The target is a DUF4440 domain-containing protein from Pseudomonadota.

Target sequence: MNALTEVQVLDAEERLRLAMMGSDVAALNVLLADDLLFTNHLGHLLSKHADLAAHEQRLLAITDLRASERHVRINGNVAVVSVRMQLTGTYHDVETHGDFRFTRVWAQDAAGALQVIAVHSGVVA

Starting minibinder, the first reference: MSDHERLAEILKSLIAEYRKKAKEGDEDARQMLRVLEDALPKLEKLSPDDERWRELPIIAFRGNL

The predicted pose of the binder on its target:
Amino acid sequence: MNALTEVQVLDAEERLRLAMMGSDVAALNVLLADDLLFTNHLGHLLSKHADLAAHEQRLLAITDLRASERHVRINGNVAVVSVRMQLTGTYHDVETHGDFRFTRVWAQDAAGALQVIAVHSGVVA
Amino acid sequence: MSDHERLAEILKSLIAEYRKKAKEGDEDARQMLRVLEDALPKLEKLSPDDERWRELPIIAFRGNL
Repeated sequence: MNALTEVQVLDAEERLRLAMMGSDVAALNVLLADDLLFTNHLGHLLSKHADLAAHEQRLLAITDLRASERHVRINGNVAVVSVRMQLTGTYHDVETHGDFRFTRVWAQDAAGALQVIAVHSGVVA
Repeated sequence: MSDHERLAEILKSLIAEYRKKAKEGDEDARQMLRVLEDALPKLEKLSPDDERWRELPIIAFRGNL
């Protein structure tokens, strides 16, 4: 297994961003580990299945999702990303927006494919 | 109906749906229900004129991966 590179992590991050914007459940299913630990900005622990279900129900339609202030730390087959994500979208046609910072942990599987194994989000005040 | 009122009604409808599914043993629904039940009172606490309620309904934030 070759060492994980920052280019690979940034590519995976961009694929995730696009999948979120498009509510691309098939892409999210590939990018998210089955045992994902997702802690949201309220301290709730959510599963991959709950996250995919929210996308399938079209609870949020993201119209703009901008990444900024990204930091990447790599150790072997694991990468930790801290990134600011600013979004504009609609929730059942009601206009919404948000400004969040995510810490994501990416890990390579035996085949070298990256998946998100943990996420923690917080509100940027 | 204002957007604030409409969003509140949407959240109430989703809570009712997820309570039913959670009672039937759906763990994903139980997790979603907790998010919705936390979000609704925060939304209702804000005046329609206080546009901070547009700062993303909490349950809509699952797409933050």

Every structure and outcome described here comes from computation rather than laboratory measurement.

What does I59E, in the binder's third helix, do to predicted binding?

Result: Predicted binding is essentially unchanged, and the starting design remains the reference. Binder I59 rests against target Y91, whereas the charged glutamate finds no lasting partner. That hydrophobic contact appears dispensable in this pose.

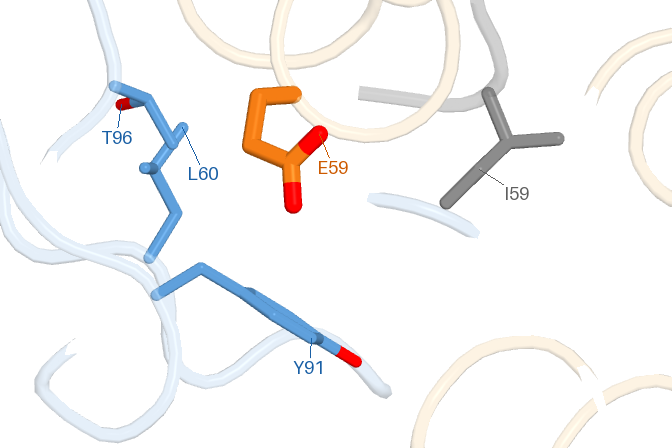
I59E near target L60, Y91 and T96, with the old binder overlaid on the new pose (old side chain gray, new one orange, target residues blue). The close-ups each come from a single predicted structure, whose polar contacts are dashed; some don't hold up in repeat predictions, and the text doesn't count them.

How does N64S, in the binder's C-terminal loop, compare with the reference?

Result: The variant is predicted to bind about as well and is not kept. The asparagine only grazes target M20 and R104, and the smaller serine grazes M20 alone, so there seems little to lose. Elsewhere, binder R54 gains a backbone hydrogen bond to target T96.

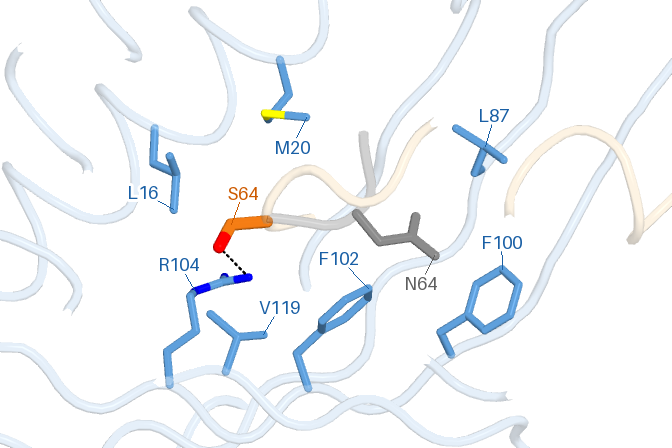
N64S among target residues including M20, F102 and R104.

What happens when D28E lengthens an acidic side chain in the binder's second helix?

Result: Modelled binding stays level, so D28 is retained. The aspartate sits against target H49 and A50, while the glutamate keeps only H49. Binder D3 picks up target V94, which may offset the loss.

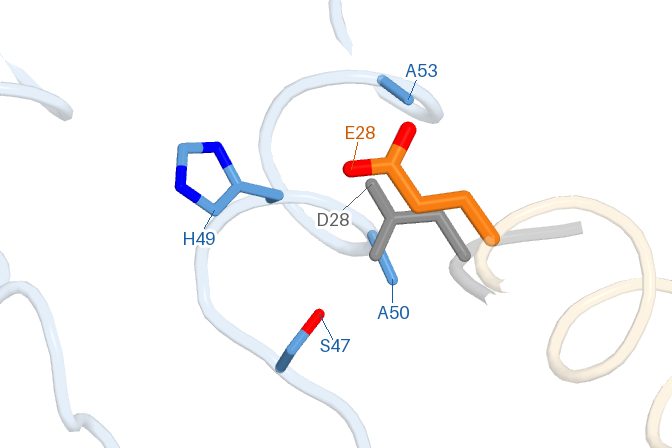
D28E beside target S47, H49, A50 and A53.

What follows from G63Y, which puts an aromatic ring in the binder's terminal loop?

Result: No real change in binding is predicted, and the reference stands. Glycine brushes target D51 and H55, whereas tyrosine settles against H55. Binder D3 and N64 also reach target V94 and V119, respectively, yet the added contacts bring no evident advantage.

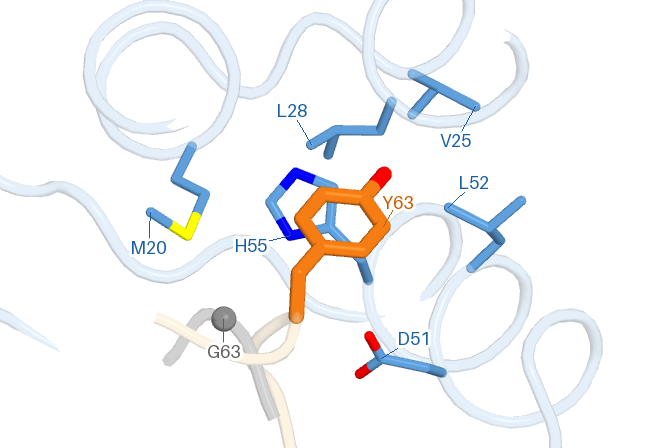
G63Y with nearby target residues including M20, D51 and H55.

How does the binder fare with L56F in its third helix?

Result: It is expected to bind much as before, and L56 stays. The leucine nestles against target L60, L87 and F100, and its backbone hydrogen-bonds to that of H97. Phenylalanine holds none of these contacts. Binder R54 gains a backbone hydrogen bond to target T96, and binder F61 meets target A54, but the contacts do not readily explain why so large a loss is tolerated.

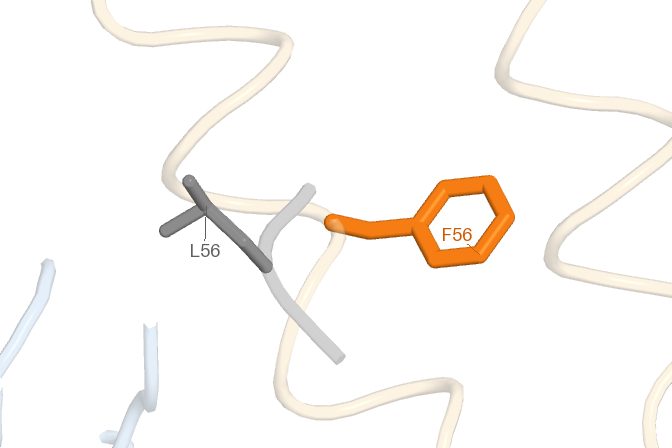
L56F with the old binder overlaid on the new pose and no target residue near enough to draw.

What is the effect of R6W in the binder's first helix?

Result: This substitution is predicted to weaken binding greatly and is dropped. The arginine lies at the edge of the interface, only skimming target H92, D93 and V94. With tryptophan, the binder cannot be placed reliably. A bulky ring may suit this largely polar edge less than a flexible positive charge near D93, although such faint contacts hardly account for the size of the effect.

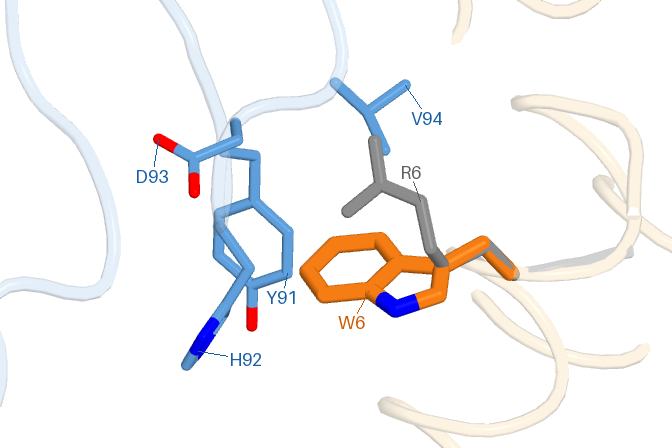
R6W overlaid on the reference pose, beside target Y91, H92, D93 and V94.

What does reversing a charge with D38K, in the binder's second helix, do?

Result: It leaves predicted binding about where it was, and D38 is kept. The aspartate lies against target H44, while lysine makes no persistent contact. Binder R6 meanwhile meets target V94. The contact from position 38 therefore seems optional.

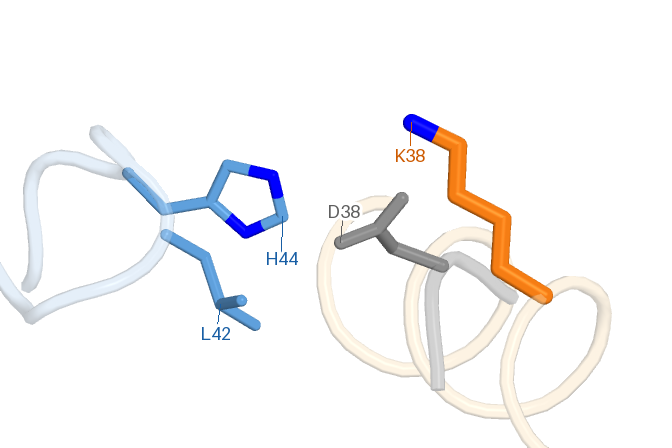
D38K next to target L42 and H44.

How do D38F, E55Q, I59W and L65F, spread from the binder's second helix to its tail, act together?

Result: Their net effect on modelled binding is negligible, and none is carried forward. Position 38 trades target H44 for L42, and position 55 loosens its hold on target H97. At position 59, tryptophan leaves target Y91 for F100 and a backbone hydrogen bond to H41. Binder F65 settles against target M20, F100 and F102, where leucine made only light contact, and binder D3 gains target V94. Gains and losses may cancel, but the individual effects cannot be separated.

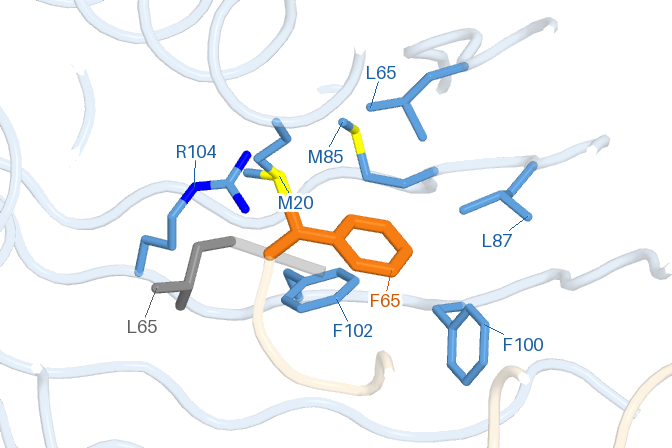
L65F among target residues including M20, F100 and F102.

What comes of L65M alone, at the binder's C terminus?

Result: Binding is predicted to be similar, so the reference is unchanged. Leucine makes only glancing contact with target M20, F102 and their neighbours. The flexible methionine fits against target L16, M20 and F102 and adds a backbone hydrogen bond to D51. The contacts do not show why this closer fit earns nothing.

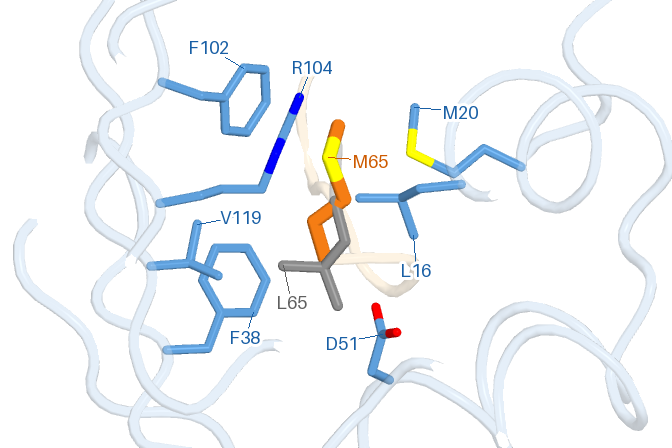
L65M with target residues including L16, M20, D51 and F102.

How does a small polar side chain, introduced by D38S, perform in the binder's second helix?

Result: The variant is on a par with the reference in predicted binding and is set aside. Serine only brushes target L42 and H44, giving up the aspartate's firmer contact with H44. As with lysine, position 38 appears tolerant.

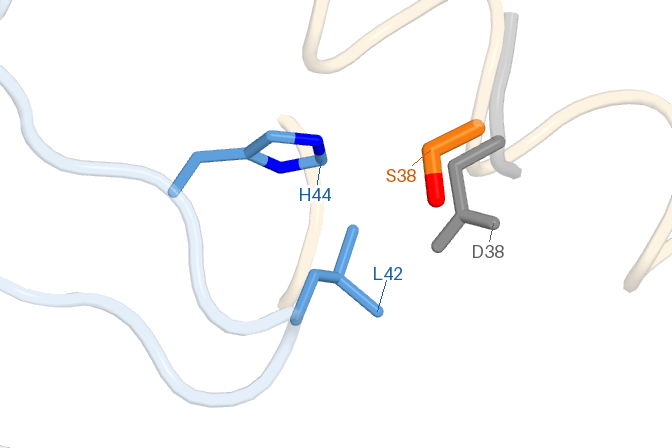
D38S alongside target L42 and H44.

What happens when E55M removes a charge from the binder's third helix?

Result: Computed binding holds steady, and E55 remains. Both side chains lie against target H97, but the pose shifts. Binder D3 and R6 gain target V94, and binder Q31 gains target H44. In exchange, binder L7 loses target Y91, binder D28 loses target A50, and binder Y18 loses its hydrogen bond to target Q57. These changes plausibly balance.

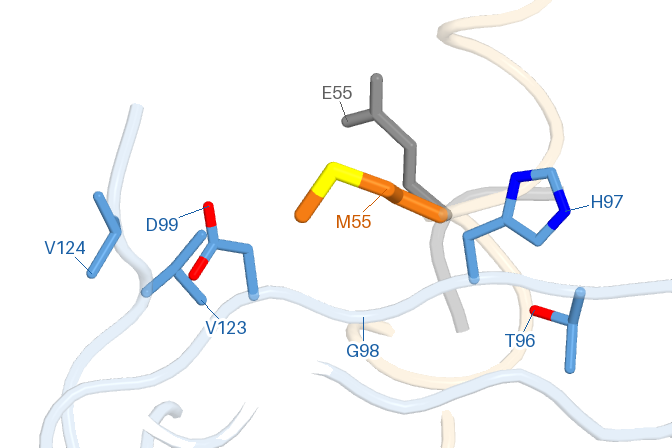
E55M near target residues including T96, H97, G98 and D99.

What does L65Y do at the end of the binder's tail?

Result: It makes no appreciable difference to predicted binding and is not adopted. Unlike the loosely held leucine, tyrosine lodges against target L60, I62, L87, F100 and F102. Together with L65M, this suggests that extra hydrophobic contact at the terminus does little for the starting design.

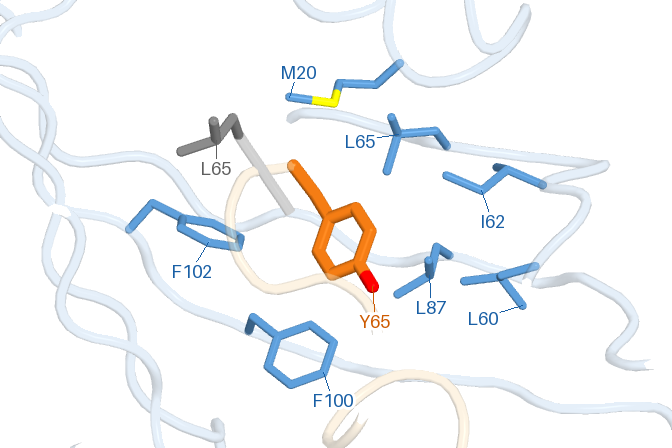
L65Y among target residues including L60, I62, L87, F100 and F102.

How does I10K, in the binder's first helix, compare with the reference?

Result: I10K is predicted to strengthen binding, and this variant becomes the reference. Isoleucine contacts target H92, while the longer lysine reaches both Y91 and H92. The pose shifts, with binder R6 forming a salt bridge to target D93, and binder D28 and Q31 gaining target A53 and A50, respectively. Lysine may suit this edge because its carbon chain can lie along aromatic rings while its charge complements the nearby acidic loop.

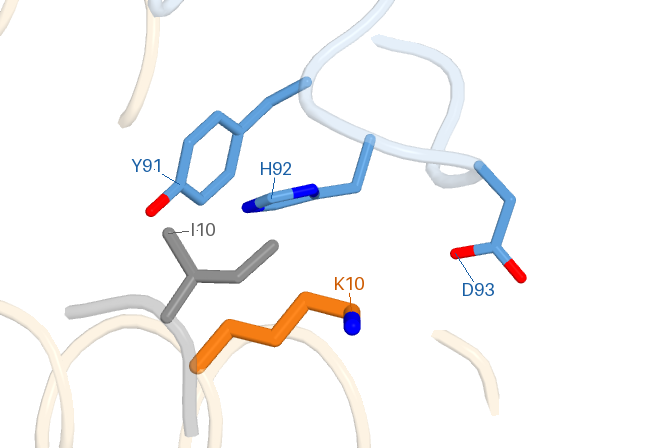
I10K beside target Y91, H92 and D93.

With K10 in place, what is the combined effect of Q31F in the binder's second helix, F61M in its third, and G63K and N64G in its tail?

Result: The combination is predicted to weaken binding sharply and is discarded. In the reference, binder Q31 hydrogen-bonds to the backbone and side chain of target S47, and binder F61 rests on target L59 and Y91. Binder G63 makes only faint contacts, while N64 touches target M20 and F38 and hydrogen-bonds to D51. The variant has no dependable pose. Removing the polar side chains at 31 and 64 is a plausible cause, but no single substitution can be blamed.

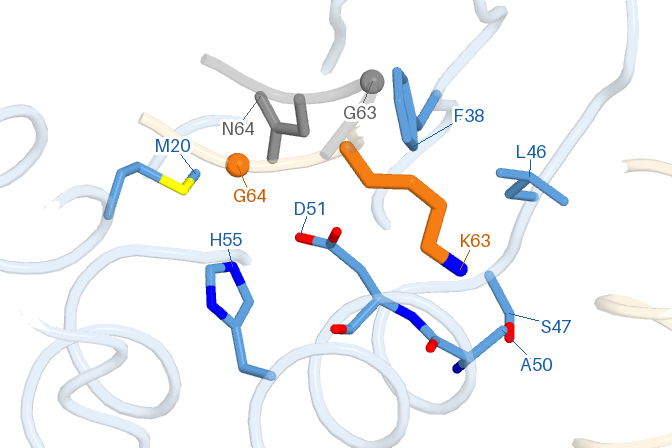
N64G and G63K overlaid on the reference pose, near target residues including M20, F38, D51 and H55.

What does I59E do to the binder now that it carries K10?

Result: Here it is predicted to weaken binding, so I59 stays. In the shifted pose, isoleucine sits against target H41, L42 and F100. Glutamate keeps H41 and F100 and hydrogen-bonds to H41, but both this position and binder K42 lose target L42. New contacts from binder Q31, E55 and P57 do not make up the difference. A substitution that was neutral earlier probably costs more now because it puts a charge into a largely hydrophobic site.

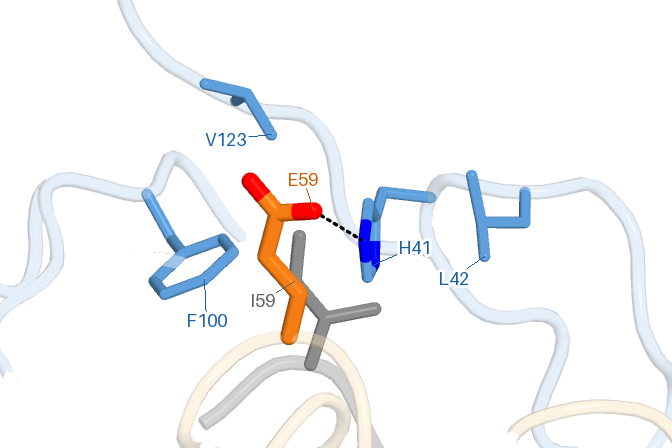
I59E with target H41, L42, F100 and V123.

What follows from P57A in the binder's third helix?

Result: Binding is predicted to strengthen, and A57 joins K10 in the new reference. Proline presses against target T96, which alanine only grazes. Elsewhere, binder L14 reaches target L59, binder E51 hydrogen-bonds to target H97, and binder E55 hydrogen-bonds to the backbone of target D99. Binder K42 and N64 lose target L42 and M20, respectively. The benefit may be indirect: alanine restores the backbone NH that proline lacks and could let the helix settle better along the target's strand.

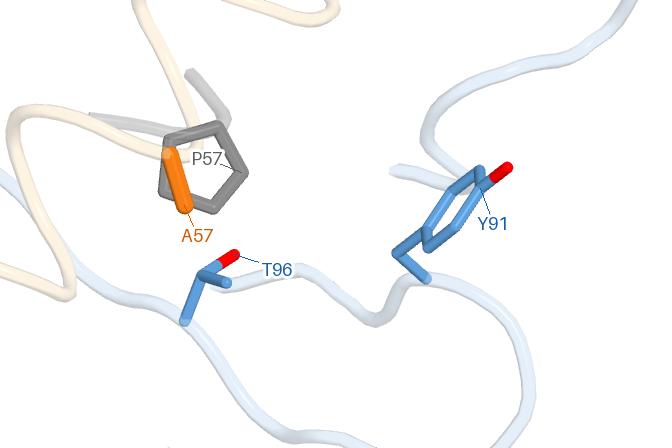
P57A next to target Y91 and T96.

How does the binder fare with Q31E and R34A in its second helix, plus I58V and F61L in its third?

Result: Together these substitutions are predicted to strengthen binding, and all four enter the reference. Binder E31 preserves glutamine's hydrogen bonds to target S47 and its contact with A50, though not L46. Position 34 skims target H44 before and after. Binder V58 retains isoleucine's partners, target L60, L87, T96, H97 and F100, while binder L61 keeps target Y91 and exchanges L59 for L60. Hydrogen bonds from binder E51 to target H97 and from binder N64 to target D51 disappear. The contacts offer no clear reason for the gain, which belongs to the set as a whole.

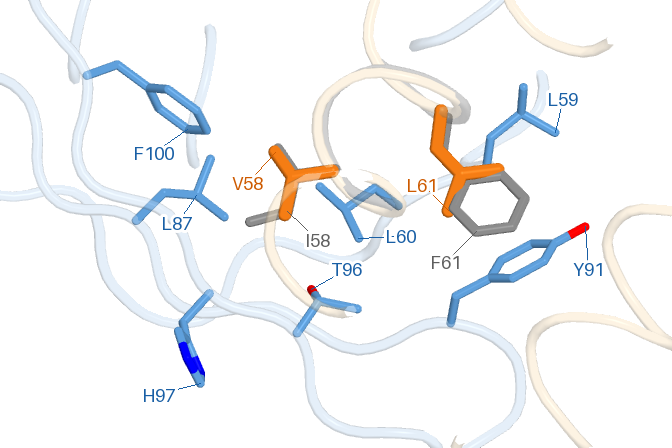
I58V and F61L among target residues including L59, L60, L87, Y91 and F100.

What is the effect of D28Q, E31L and A34S in the binder's second helix, together with R54I in its third?

Result: This set is predicted to weaken binding severely, and the reference stands. Before the change, binder D28 lies against target H49, A50 and A53 and hydrogen-bonds to the A50 backbone. Binder E31 bonds to target S47, and binder A34 scarcely reaches target H44. Binder R54 hydrogen-bonds to the backbone of target E95 and lies along T96 and H97. No trustworthy placement emerges for the variant. Losing polar anchors on two helices at once may be responsible, though their separate roles are untested.

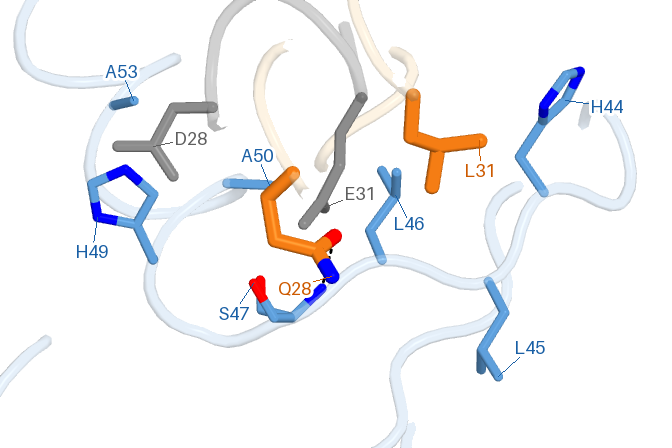
D28Q and E31L overlaid on the reference pose, near target residues including S47, H49, A50 and A53.

The best design overall carries I10K, Q31E, R34A, P57A, I58V and F61L, and is predicted to bind far more strongly than the starting minibinder.

Final sequence: MSDHERLAEKLKSLIAEYRKKAKEGDEDAREMLAVLEDALPKLEKLSPDDERWRELAVIALRGNL

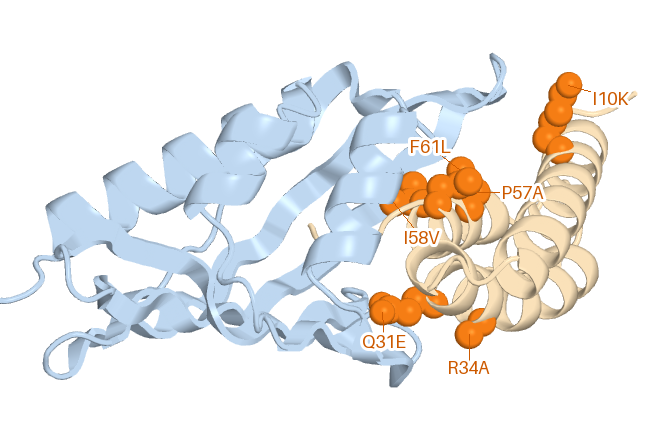
The whole final complex, with the target pale blue, the binder pale orange and side chains that differ from the start shown as orange spheres.

For this target, the predictions favor a hydrophobic centre flanked by polar anchors. The binder's third helix supplies the centre through aliphatic side chains: V58 against target L60, L87 and F100, I59 against target H41, L42 and F100, and L61 against target L60 and Y91. Alanine is preferred to proline at binder position 57, near where R54 and E55 hydrogen-bond to the target backbone at E95, H97 and D99. On the first helix, the predictions favor long, positively charged side chains at 6 and 10, beside target residues Y91 to V94. On the second, they favor hydrogen-bonding side chains, with aspartate at 28 near target A50 (glutamate is tolerated in the starting design) and glutamate or glutamine at 31 facing target S47.

The changes to avoid are tryptophan at binder position 6, a negative charge at 59 once it faces target F100, and sets of substitutions that strip several polar anchors, as in both variants with a hydrophobic residue at 31. Varying position 38 or adding hydrophobic contact at 63 or 65 offers no predicted gain in the starting design, although position 59 shows that such tolerance can change when the pose moves.